Antibody Fv design against a Sporosarcina DUF503 protein

The target is a DUF503 domain-containing protein from Sporosarcina. Its site spans several strands, chiefly the C-terminal one, along with a neighboring helix and nearby loops.

Target sequence: MIIYAECIFFIPDVHSLKGKRSILKKMTDRVKNEFNVSIAEIDHQDLWQRTTLALVSVASVKAAAEGETKRAIRFLESNPEWEMTDLRLEYY

Starting Fv: VH: QVQLQESGPGLVKPSETLSLTCAVSGYSIRSAGMTGWIRQPPGKGLEWIGSIFALGSTRYNPSLKSRVTISVDTSKNQFSLKLSSVTAADTAVYYCAGPQSLLERSYNWGQGTLVTVSS VL: QSVLTQPPSVSAAPGQKVTISCSGSSSNGGYNFVSWYQQLPGTAPKRLIYDNKKQPSGIPDRFSGSKSGTSATLGITGLQTGDEADYYCGTHDRKRAIVFGGGTKLEIK

All structures and effects described here come from a structure prediction model rather than from measurement, so real binding may differ. Numbering is sequential along each chain, not by an antibody scheme. Binder residues are marked VH or VL, and unmarked residues belong to the target. Each variant is compared with the template, the best design up to that point.

The first variant is VL H92N, in CDR-L3, where the histidine rests against T85 of the C-terminal strand. It is predicted to destabilize the complex. No reliable pose emerges, so it is only an inference that the smaller amide cannot replace the ring's packing.

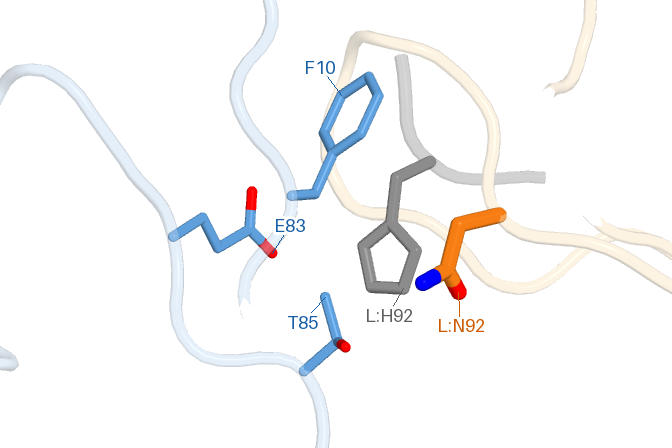
VL H92N near F10, E83 and T85, with the old side chain in gray, the new one in orange and target residues in blue. Dashes in these pictures mark polar contacts in a single prediction; the discussion ignores those that don't recur across predictions.

VH M34Y replaces a CDR-H1 methionine that lightly brushes T85, D86 and L87. Computed binding goes down. The model cannot place this variant with confidence, but a rigid aromatic ring may fit poorly where a flexible chain lies beside the strand.

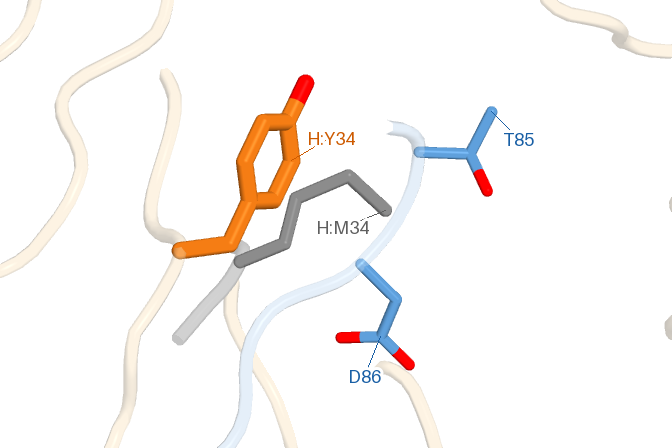
VH M34Y beside T85 and D86.

VL G30N adds a side chain to a CDR-L1 glycine that just reaches Q49. The substitution is predicted to be neutral and is not kept. Asparagine makes the same marginal contact, which suggests that there is room here but little for an amide to gain.

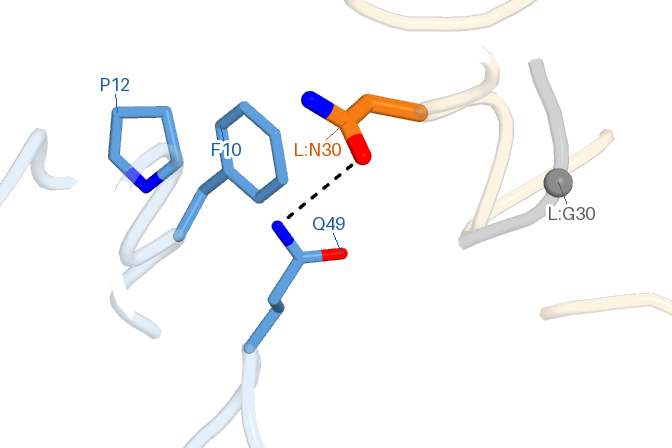
VL G30N near F10, P12 and Q49, with the old binder overlaid on the new pose.

VH F53W/VL G30Q alters that glycine again and enlarges the CDR-H2 phenylalanine lying along M84, T85, D86 and L87. The pair is expected to reduce affinity, and it yields no dependable pose. Tryptophan may be too bulky for this stretch of strand, although the glutamine could also contribute.

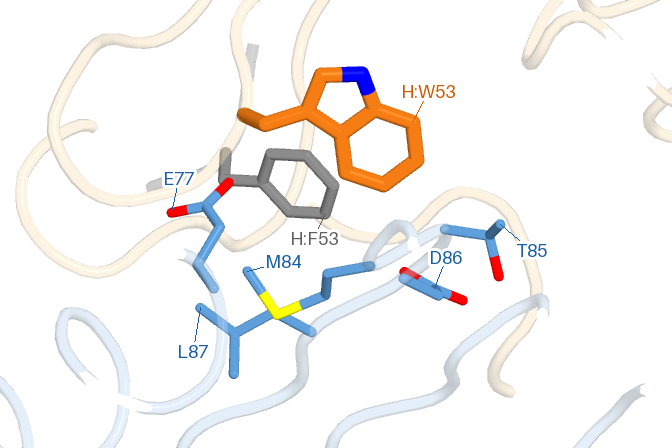
VH F53W with E77 and the strand from M84 to L87.

VH S31E changes a CDR-H1 serine that hydrogen-bonds to the backbone of L89. Computed binding stays about level, and the template keeps serine. Glutamate gives up the hydrogen bonding and leans on Y91, so one interaction may offset the other.

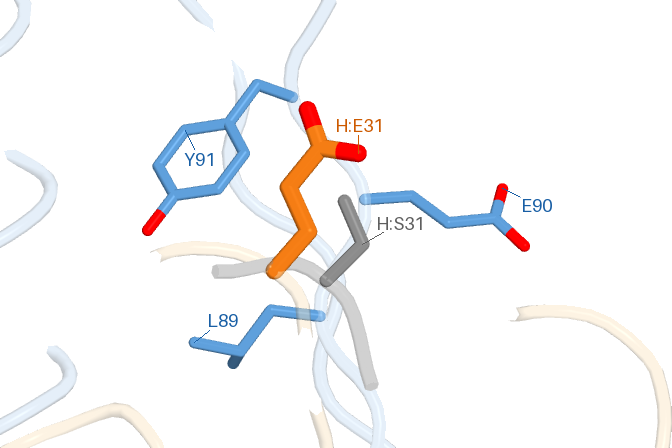
VH S31E next to L89, E90 and Y91.

VH S31Q/VL D51Q replaces the same serine along with a CDR-L2 aspartate that hydrogen-bonds to H44 and forms a salt bridge with R50. This variant is predicted to be strongly deleterious. There is no trustworthy pose to inspect. Since VH position 31 tolerates the similarly sized glutamate, losing the aspartate is the likelier cause, though this is not isolated.

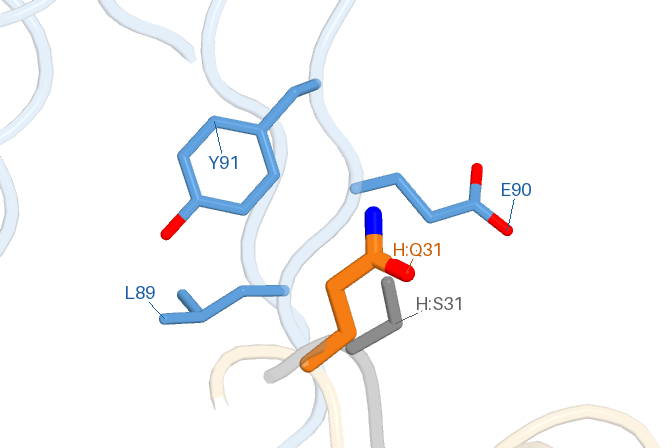
VH S31Q next to L89, E90 and Y91.

VH L55F/S101G changes a CDR-H2 leucine lodged between helix residues K70 and I73 and strand residues L87 and L89, plus a CDR-H3 serine with no stable contact. The combination is predicted to boost binding and becomes the template. Phenylalanine packs against T69, K70, I73 and L89, and its backbone hydrogen-bonds to R74, while the glycine grazes R88. VH M34 now meets D86, and VH S31 takes over the Y91 contact from VH R30 while losing its backbone-to-backbone bond with L89. The larger ring plausibly fills the space between helix and strand better, but added flexibility in CDR-H3 may also help.

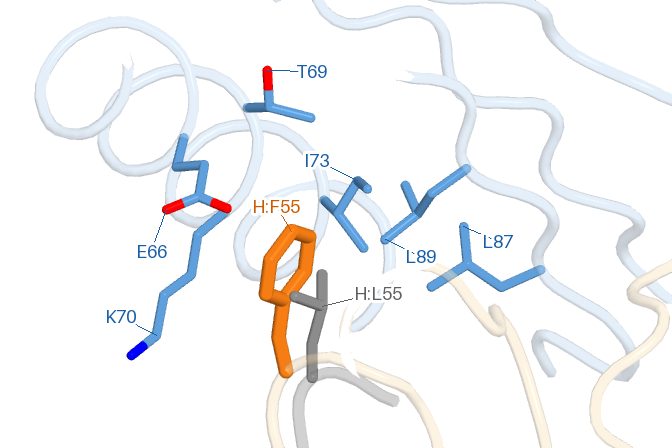
VH L55F among E66, T69, K70, I73, L87 and L89.

The next variant combines VH F53L/L103E with VL F33Y/D51Q. In the template, VH F53 covers M84 through L87, VH L103 skims E6 and R88, VL F33 lies against L47 and R50, and VL D51 pairs with R50. Computed binding goes down sharply. The leucine retains only L87, and neither the glutamate nor the glutamine holds a contact. The tyrosine stays on R50 and hydrogen-bonds to H44, but VL K54 loses its salt bridge to D43. Reduced strand coverage and lost charge pairing probably outweigh the new contacts, with no single substitution clearly responsible.

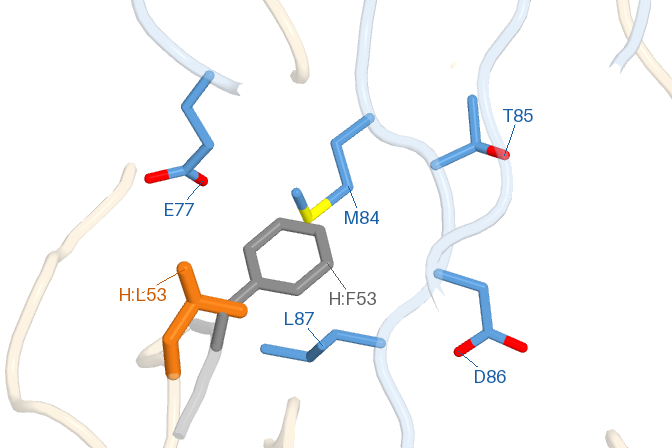
VH F53L with E77 and the strand from M84 to L87.

VH R59K/L102V shortens a CDR-H2 arginine that is salt-bridged to E83 and a CDR-H3 leucine now only loosely touching R88. This is predicted to stabilize the complex, and both substitutions are carried forward. Lysine preserves the bridge and adds a hydrogen bond to the M84 backbone, while valine settles against E90. Elsewhere in CDR-H3, VH P99 meets R88, VH L103 meets Y4, and VH R105 pairs with D43. The loop appears to seat more fully, though either substitution could account for the gain.

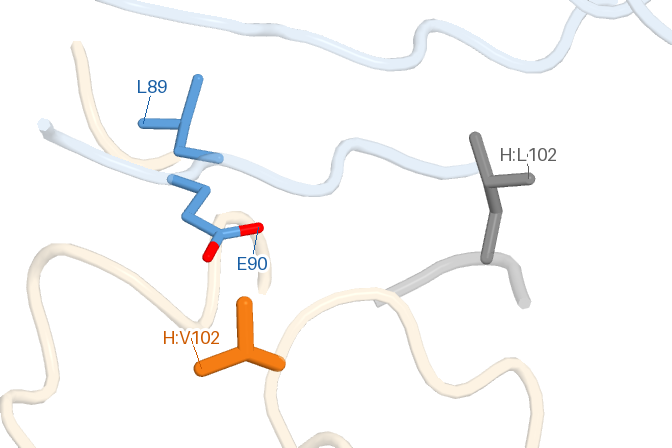
VH L102V near L89 and E90, with the old binder overlaid on the new pose.

VH S31T/K59T replaces that lysine, with its bonds to E83 and M84, and the serine now in faint contact with L89 and Y91. The variant is expected to reduce affinity greatly. VH T31 rests on Y91, but VH T59 no longer engages the target, and the hydrogen bond from VH S57 to E77 disappears. Threonine is short and uncharged, so losing the E83 bridge is a likely cause. New CDR-L3 contacts with E77 and E83 apparently do not compensate.

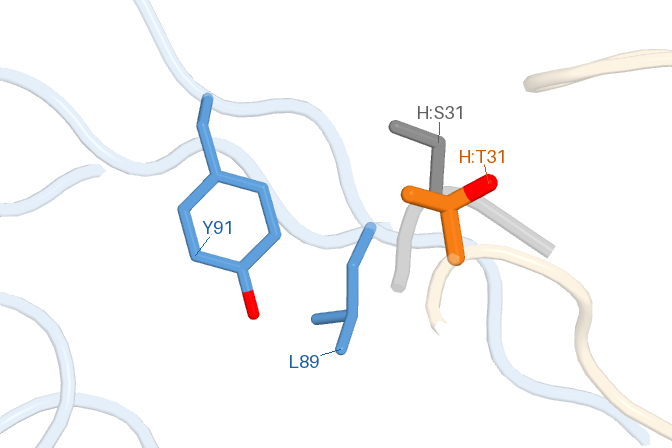
VH S31T beside L89 and Y91.

VL F33L removes the CDR-L1 ring that sits against L47, Q49 and R50. The predicted effect is neutral, so phenylalanine stays. Leucine contacts H44 and R50, while VL D51 loses its R50 bridge and lies near the like-charged D43. Contacts with Q49 and P12 are lost too. These changes do not explain the neutral outcome, but they suggest that the R50 bridge is not indispensable by itself.

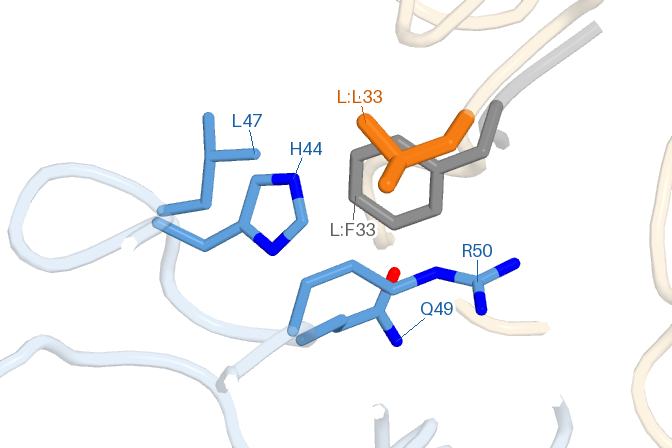
VL F33L among H44, L47, Q49 and R50.

VL R96G removes a CDR-L3 arginine side chain that has no persistent contact in the template. Computed binding goes up, and this variant becomes the template. Glycine only grazes E83, and VH K59 loses its bond to the M84 backbone, so the contacts do not account for the gain. Shedding a long, unpaired charge or loosening the loop might help.

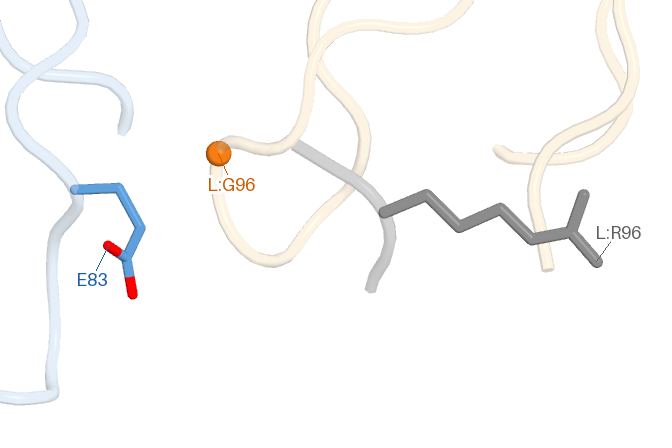
VL R96G near E83, with the old binder overlaid on the new pose.

VH R30S/T35L/Q100R comes together with VL Y31F. VH R30 in CDR-H1 lies near the positive K62, VH T35 and VH Q100 make no lasting contact, and VL Y31 in CDR-L1 rests on W48 and Q49. The set is predicted to be beneficial and joins the template. The serine lightly touches L89 and Y91, while the other new residues have no steady partner on the target. VH L103 gains L89, and VH P99 loses R88. Relief of repulsion from K62 is a reasonable explanation, but the individual effects cannot be separated.

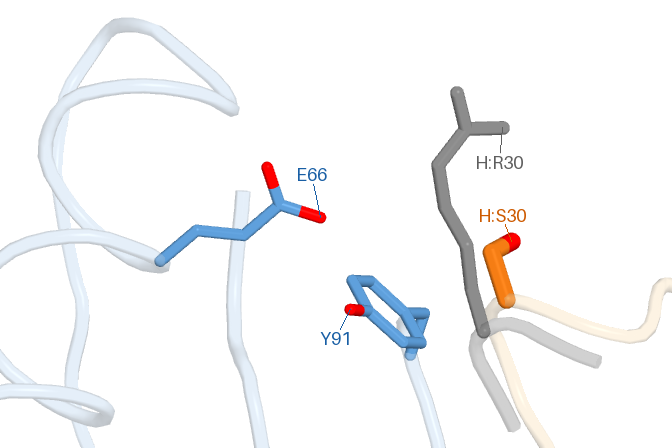
VH R30S near E66 and Y91.

VH S57G/VL K95R changes the CDR-H2 serine that hydrogen-bonds to E77 and a CDR-L3 lysine at the fringe of E83. It is predicted to diminish binding. Glycine loses the bond, and arginine remains as peripheral as lysine, which points to the missing hydroxyl as the probable cost.

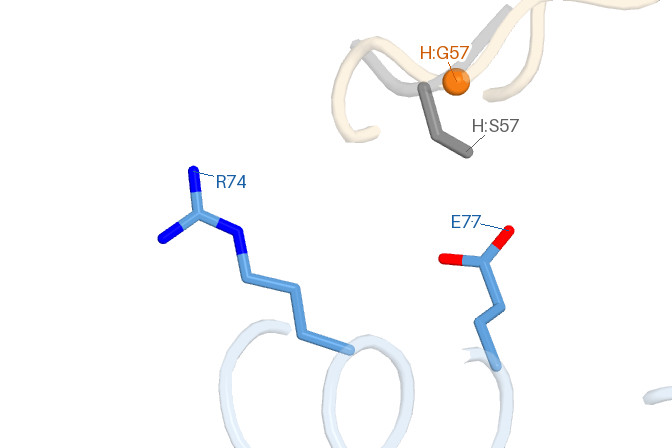
VH S57G near R74 and E77.

VL Q55R/A97R places arginines at positions in CDR-L2 and CDR-L3 that do not engage the target. Computed binding is essentially unchanged, and neither is kept. The arginines also find no partner, presumably because they lie too far from the site.

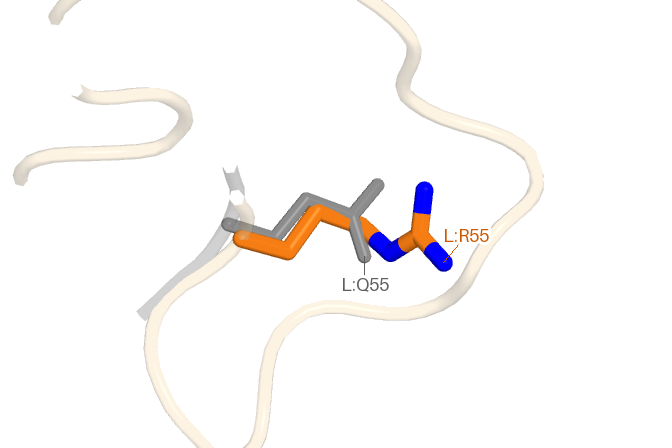
VL Q55R, with no target residue close enough to be drawn.

The best design overall carries VH R30S/T35L/L55F/R59K/Q100R/S101G/L102V and VL Y31F/R96G. Together these substitutions are expected to enhance affinity greatly over the starting Fv, and the interface is modelled with confidence.

Final Fv: VH: QVQLQESGPGLVKPSETLSLTCAVSGYSISSAGMLGWIRQPPGKGLEWIGSIFAFGSTKYNPSLKSRVTISVDTSKNQFSLKLSSVTAADTAVYYCAGPRGVLERSYNWGQGTLVTVSS VL: QSVLTQPPSVSAAPGQKVTISCSGSSSNGGFNFVSWYQQLPGTAPKRLIYDNKKQPSGIPDRFSGSKSGTSATLGITGLQTGDEADYYCGTHDRKGAIVFGGGTKLEIK

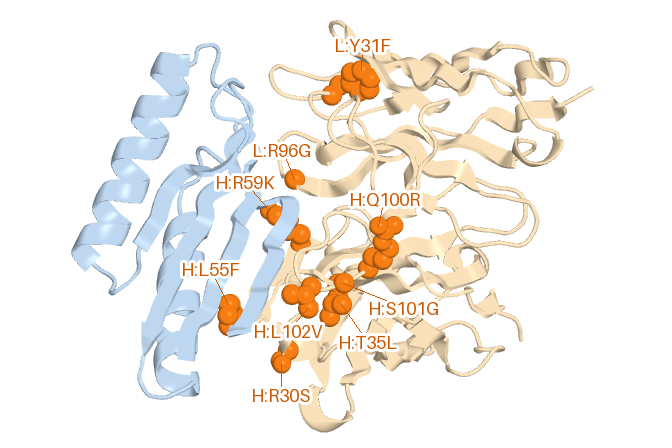
The whole final complex, with the target in pale blue, the binder in pale orange and side chains that differ from the start as orange spheres.

The predictions favor a binder that covers the C-terminal strand and adjacent helix with CDR-H2. That means phenylalanine at VH 53 over M84 to L87, phenylalanine at VH 55 between the helix and L89, a hydrogen-bond donor at VH 57 for E77, and a positive side chain at VH 59 for E83. CDR-H3 extends the interface with aliphatic VH V102 and VH L103 around E90, VH R105 paired with D43, and VH Y107 bonded to D86. Methionine at VH 34 and histidine at VL 92 complete the cover of D86 and T85. On the loop side, the favored design keeps a hydrophobic residue at VL 33, aspartate at VL 51 near H44 and R50, and VL R94 paired with D13.

The predictions argue against tyrosine at VH 34 and asparagine at VL 92, and prefer glycine to arginine at VL 96. With less certainty, because the substitutions come in combinations, they also discourage resizing VH F53, removing the partners of E77 and E83, replacing VL D51 with glutamine, and leaving a positive charge at VH 30 beside K62.